The target is the serine/threonine-protein kinase ULK2.

Target sequence: MEVVGDFEYSKRDLVGHGAFAVVFRGRHRQKTDWEVAIKSINKKNLSKSQILLGKEIKILKELQHENIVALYDVQELPNSVFLVMEYCNGGDLADYLQAKGTLSEDTIRVFLHQIAAAMWILHSKGIIRRDLKPQNILLSYANHRKSTGSDIRIKIGVIYVKCE

Starting nanobody, numbered sequentially along the chain: QVQLVESGGGLVQAGGSLRLSCAASGSSISGLVVGWYRQAPGKQREVVATSYISGRTYYADSVKGRFTISRDNDKNTVDLQMNNLKPEDTADYYCRARKFSSASSIYSYWGQGTQVTVSS

Predicted starting complex, target first:
Amino acid sequence: MEVVGDFEYSKRDLVGHGAFAVVFRGRHRQKTDWEVAIKSINKKNLSKSQILLGKEIKILKELQHENIVALYDVQELPNSVFLVMEYCNGGDLADYLQAKGTLSEDTIRVFLHQIAAAMWILHSKGIIRRDLKPQNILLSYANHRKSTGSDIRIKIGVIYVKCE
Amino acid sequence: QVQLVESGGGLVQAGGSLRLSCAASGSSISGLVVGWYRQAPGKQREVVATSYISGRTYYADSVKGRFTISRDNDKNTVDLQMNNLKPEDTADYYCRARKFSSASSIYSYWGQGTQVTVSS
Repeated sequence: MEVVGDFEYSKRDLVGHGAFAVVFRGRHRQKTDWEVAIKSINKKNLSKSQILLGKEIKILKELQHENIVALYDVQELPNSVFLVMEYCNGGDLADYLQAKGTLSEDTIRVFLHQIAAAMWILHSKGIIRRDLKPQNILLSYANHRKSTGSDIRIKIGVIYVKCE
Repeated sequence: QVQLVESGGGLVQAGGSLRLSCAASGSSISGLVVGWYRQAPGKQREVVATSYISGRTYYADSVKGRFTISRDNDKNTVDLQMNNLKPEDTADYYCRARKFSSASSIYSYWGQGTQVTVSS
């Protein structure tokens, strides 16, 4: 297990990647049923990534919203920066749409209201997302024992994070 | 730099309550990971409660349901409400804050501590 502050992950638990980072499923070291996403960013790739990383950290530190991926901690190691974030256990919206085919009008309305709520709060902080698409909209199930459409929470992230 | 000063410790009977306060200066506690730790004589310092950046909290099993960590951004304080105190809660209590700096380093700040004694 690799240790990041109060959290840990296995290198085998890779759950996503983006242009500047890899993402692992991890957990709190003391409360092991508390799952987290741990984004690892290599400092060697930081020239362009430093601009994006700084913006992501600033956004996540200042926002607490049910439809925005929560930031728990930031840890720096000699060669890496780690972001410890909320784990979204439902994958992305693109995969959901492909698996479900068509959605009911009610489900579409609920998802659009959640996306609009997230976009509203981002806009109120002076943040405009032009790259929002189903592939970077994440899903989280409120009740892990049962998965129903009414229990799905939309989560907006800054960088693509595919949760299992 | 961030300075932390704890207060609110003292002697209390078992079953009683105390509220510890950690006053921060030199920086806002907003955006910091803040927490309370304790150390009993002859034991290692252990985490009691942590408040993470988004407000998510962690409690040690020994205090869950009895202790509550909270922030007050207006007063720039982090409080620990301790209810139903037990003799086992007797310790020095320390406030800790962690700050991520744009200089690519993380600073950890500790208070000087406040003593809590719970008599049976």

All structures and outcomes here come from computational prediction, and none is measured in an assay.

## Mutant 1

Grafting S54R and G55A onto the starting nanobody is predicted to loosen its grip sharply. In the binder's CDR2, S54 hydrogen-bonds with target Q64 and the backbone of L71, while G55 only grazes Q64. The mutant has no reliable docked structure. Added bulk may crowd this close approach, though either substitution could be responsible.

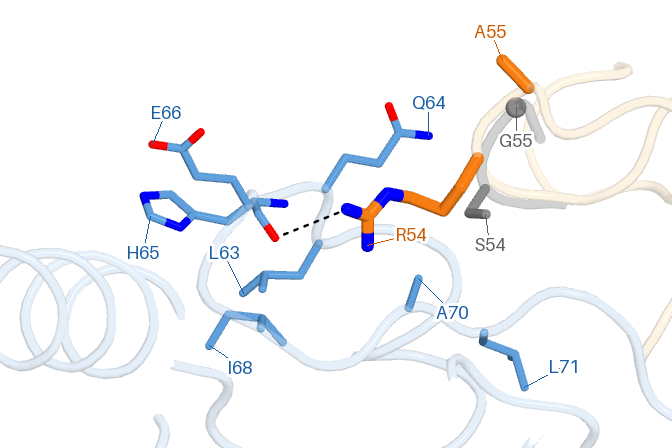
S54R and G55A near target Q64, A70 and L71, with old side chains gray, new ones orange and target residues blue. Only one of the repeated predictions is pictured each time, with dashes for its possible hydrogen bonds; the text goes by what most predictions agree on, which may be fewer bonds.

## Mutant 2

In this model, Y52F, S54P and I106V appear to leave the binder much worse at binding, with no dependable pose. Binder Y52 hydrogen-bonds to target D6 and H28 and rests against F7, W34 and Y72. Phenylalanine lacks its hydroxyl, proline removes the backbone NH at 54, and valine shortens a CDR3 side chain that touches target Q75. These effects cannot be separated.

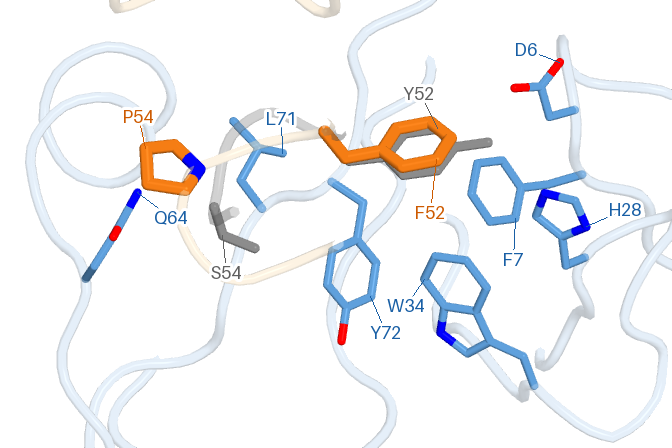
Y52F and S54P laid onto the earlier pose, near target D6, H28, Q64 and L71.

## Mutant 3

The combination G31R, S54T and R98K is predicted to be far looser than the current lead, still the starting design. Binder G31 in CDR1 skims target K61, and R98 in CDR3 forms a salt bridge with target D73. The mutant's placement is uncertain. Charge repulsion at 31, branching at 54 and shorter reach at 98 are all plausible causes.

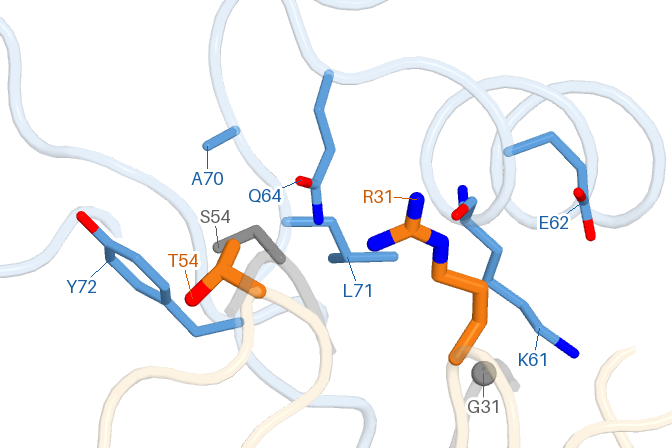
S54T and G31R near target K61, Q64 and L71.

## Mutant 4

Incorporating R56F and I106Y is expected to reduce affinity greatly. Binder R56 in CDR2 lies against target W34 and Y72 and hydrogen-bonds to Y72, while I106 contacts target Q75. No trustworthy complex emerges. Aromatic faces suit a flexible, positively charged neighbor, so a rigid, neutral ring at 56 may fit poorly, although the tyrosine could also contribute.

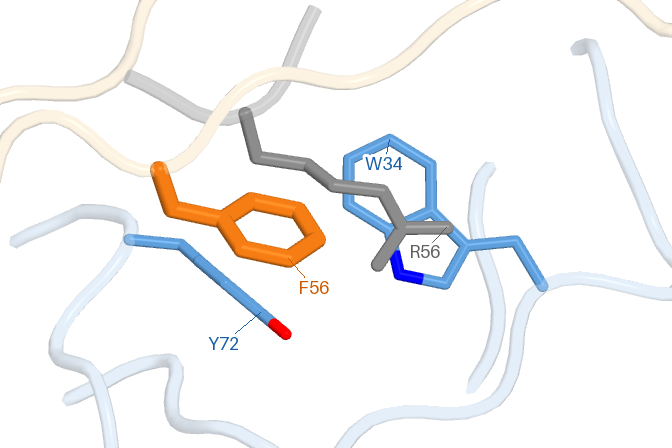
R56F beside target W34 and Y72.

## Mutant 5

Adding R56F and S104N to the current lead greatly weakens its modelled grip, again leaving the pose unresolved. Binder S104 in CDR3 has only a glancing contact with target E76. Suspicion therefore falls on R56F, shared with the previous mutant, though it is never tested alone.

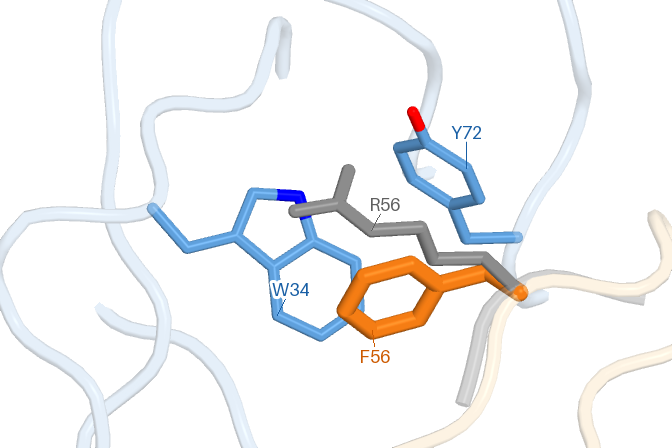
R56F laid onto the earlier pose, beside target W34 and Y72.

## Mutant 6

With Y52H and I53V, the binder appears much poorer at binding in the model, and cannot be placed with confidence. Binder I53 sits against target K61, L71, Y72 and D73, and its backbone hydrogen-bonds with that of Y72. Both replacements are smaller, so they may underfill the center of the interface.

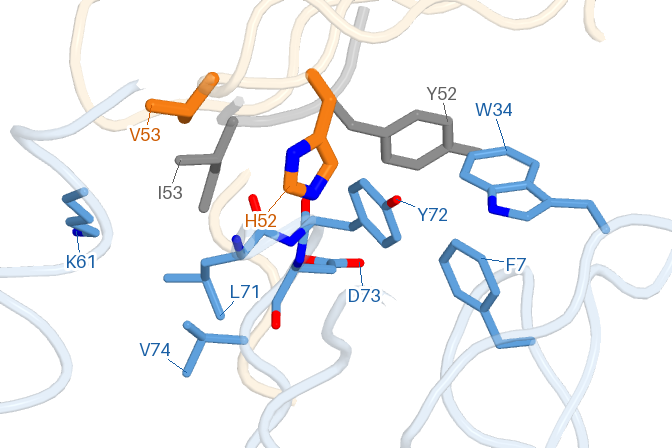
Y52H and I53V laid onto the earlier pose, near target F7, W34, K61 and Y72.

## Mutant 7

Y52W is computed to be far looser than the current lead. This single substitution is enough to lose a credible pose. Tryptophan remains aromatic, but is larger and lacks the hydroxyl that can reach target D6 and H28. The site seems to need tyrosine's particular shape and polar tip.

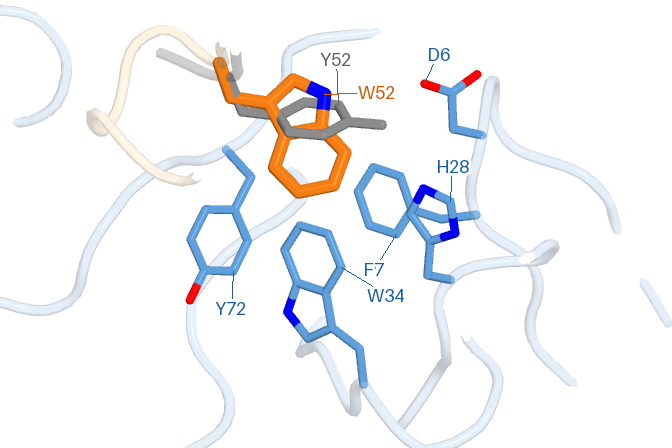
Y52W laid onto the earlier pose, among target D6, F7, H28, W34 and Y72.

## Mutant 8

Incorporating R56K and I106T is predicted to boost affinity, and this mutant becomes the current lead. Binder K56 still lies along target W34 and Y72, without the hydrogen bond to Y72. Binder T106 gives up the contact with target Q75 and makes no persistent new one. These losses do not explain the gain, but they suggest that a long, positive side chain suffices at 56.

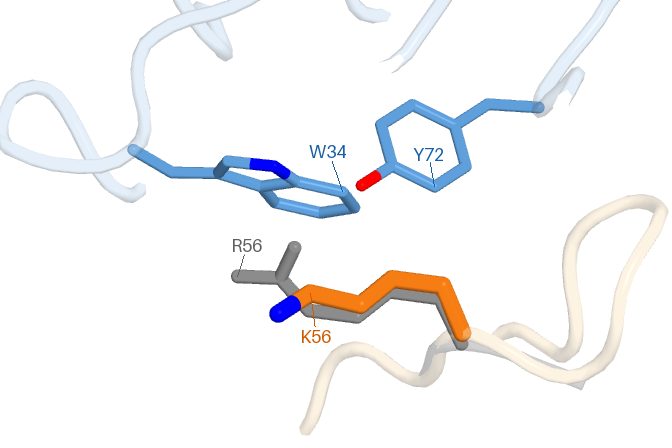
R56K beside target W34 and Y72.

## Mutant 9

Grafting S104L onto the current lead improves its predicted grip, and the substitution is carried forward. Binder S104 has no lasting contact in that lead, whereas leucine reaches target Q50, L53 and V81, probably burying a largely nonpolar patch. Elsewhere, binder F100 gains contact with target V81, Y52 settles against H28, and T106 hydrogen-bonds to the backbone of E76.

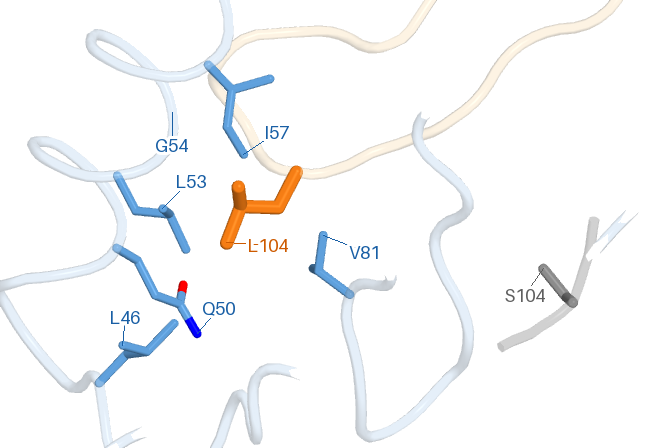
S104L near target Q50, L53 and V81, with the old binder laid onto the new pose.

## Mutant 10

In this model, G31T appears to leave the binder worse at binding, so it is dropped. Threonine, like glycine, only brushes target K61. Binder L104 gains contact with target L46 and T106 gains a backbone hydrogen bond to E76, while Y52 loses its packing against H28. These mixed shifts give no clear explanation.

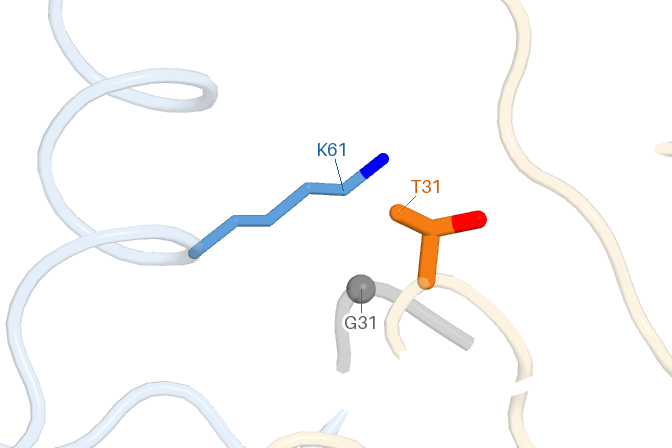
G31T beside target K61.

## Mutant 11

I53V on its own is predicted to be far looser than the current lead. Binder V53 keeps the contacts with target K61, L71 and Y72, including the backbone hydrogen bond, but no longer reaches D73. Valine is one carbon smaller and may leave this site underfilled.

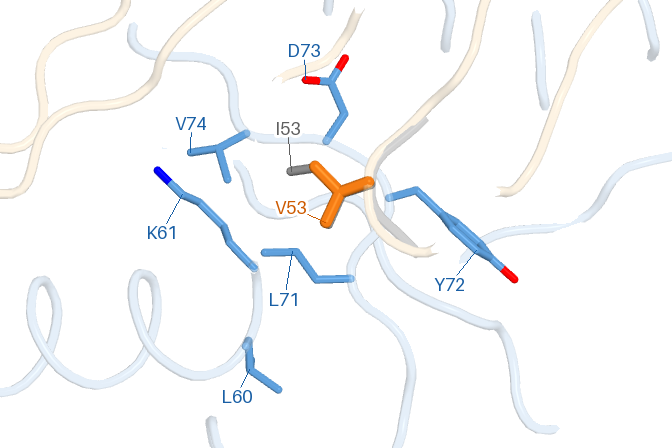
I53V near target K61, L71, Y72 and D73.

## Mutant 12

Introducing T50G, Y52H and R98P is expected to cut affinity steeply, and no convincing pose remains. Binder T50 in CDR2 only skirts target D6, but the other substitutions remove the well-connected tyrosine and the charge that pairs with target D73. Proline may also distort CDR3. Blame cannot be assigned to any one of them.

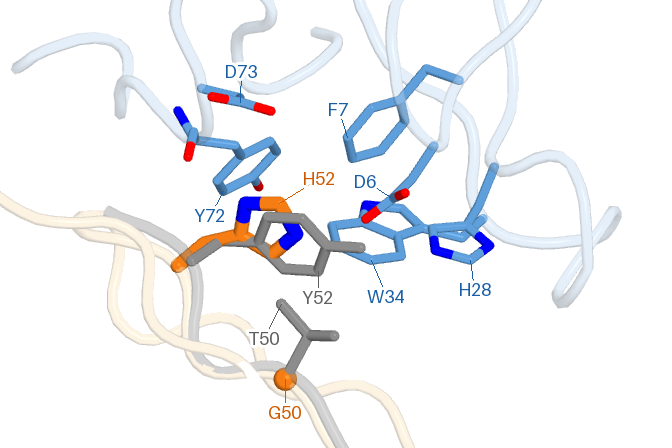
Y52H and T50G laid onto the earlier pose, near target D6, H28, W34 and Y72.

## Mutant 13

Adding G31S, I53L and A103S tightens the modelled grip, making this the current lead. Binder S31 grazes target K61, S103 has no consistent contact, and L104 loses touch with target L53. Binder L53 retains target K61, L71 and Y72 and the backbone hydrogen bond, but not D73.

Valine also loses D73, so that contact alone cannot account for mutant 11, and side-chain volume may matter more. The contacts do not reveal which substitution brings the gain.

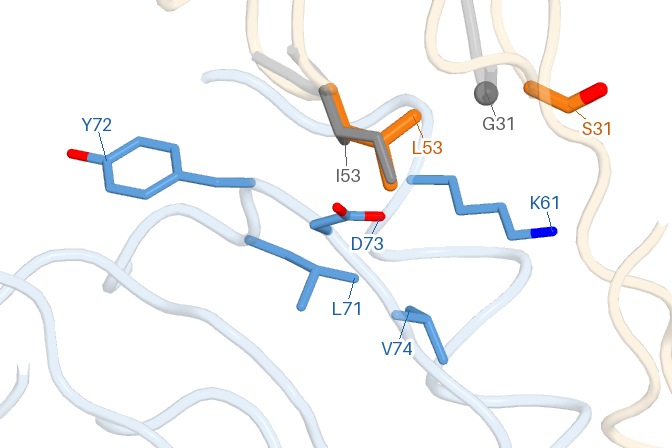
I53L and G31S near target K61, L71, Y72 and D73.

## Mutant 14

With S28T and S102P, the binder appears no better or worse at binding in the model, and neither is kept. Binder residue 28 in CDR1 makes no stable contact either way. In CDR3, S102 lightly touches target G54, and proline extends this to Q50 and I51. Binder S103 gains a backbone hydrogen bond to target Q50, with no evident benefit.

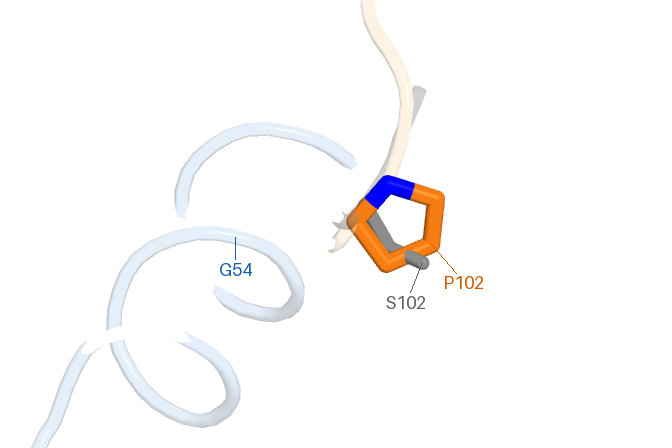
S102P beside target G54.

## Mutant 15

S102P alone is predicted to be about level with the current lead, which stays in place. Proline and serine both just skim target G54, suggesting that this peripheral position contributes little.

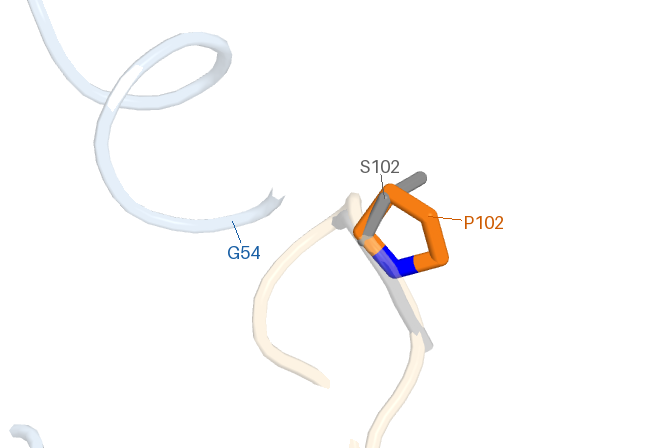
S102P on its own, beside target G54.

## Mutant 16

Incorporating S54G, Y58F and S101L is expected to leave affinity essentially unaltered, so the current lead stands. Binder G54 loses the hydrogen bonds to target Q64 and L71. Binder F58 preserves the packing against target H28, Q30 and K31, and L101 stays as uninvolved as the serine.

Possibly in compensation, binder Y52 gains contact with target D73, R98 hydrogen-bonds to the backbone of V74, and S102 presses against target G54. Binder K64 also no longer sits near the like-charged target K31. Small size may matter more than hydrogen bonding at binder position 54.

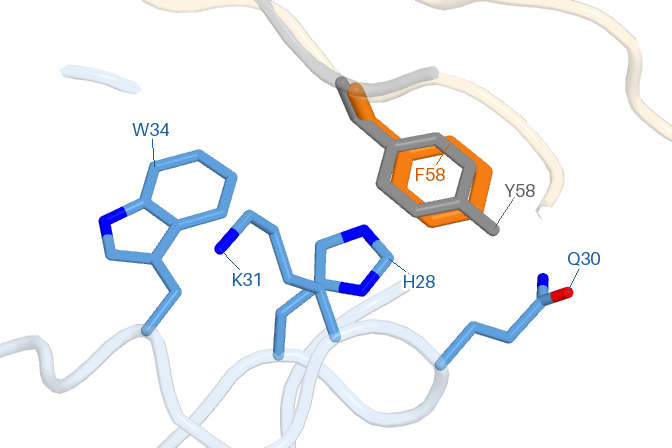
Y58F near target H28, Q30, K31 and W34.

## The resulting design

The best design overall is mutant 13, carrying G31S, I53L, R56K, A103S, S104L and I106T. It is predicted to bind far better than the start, with a confidently modelled interface.

Final sequence: QVQLVESGGGLVQAGGSLRLSCAASGSSISSLVVGWYRQAPGKQREVVATSYLSGKTYYADSVKGRFTISRDNDKNTVDLQMNNLKPEDTADYYCRARKFSSSLSTYSYWGQGTQVTVSS

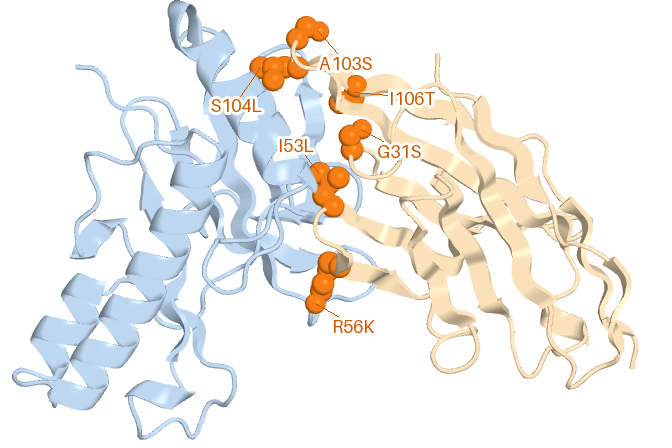
The whole final complex, with the target pale blue, the binder pale orange and side chains that differ from the start as orange spheres.

## What ULK2 wants from a binder

The predictions favor a CDR2 anchored around target Y72. Binder position 52 prefers tyrosine, which combines packing on target F7, W34 and Y72 with hydrogen bonds to D6 and H28. Position 53 suits leucine or isoleucine against target K61, L71 and Y72. A small residue fits at 54, lysine or arginine at 56 beside target W34, and an aromatic ring at 58 against target H28, Q30 and K31.

In CDR3, the favored design keeps R98 paired with target D73 and F100 against target K61 and V74, with T106 touching E76. Leucine at 104, beside target V81, is the only predicted gain traced to a single substitution.

The predictions argue directly against Y52W, I53V and G31T. Other replacements of Y52 or R98, anything larger than serine at 54, and phenylalanine at 56 also look risky, though that evidence comes only from combined substitutions.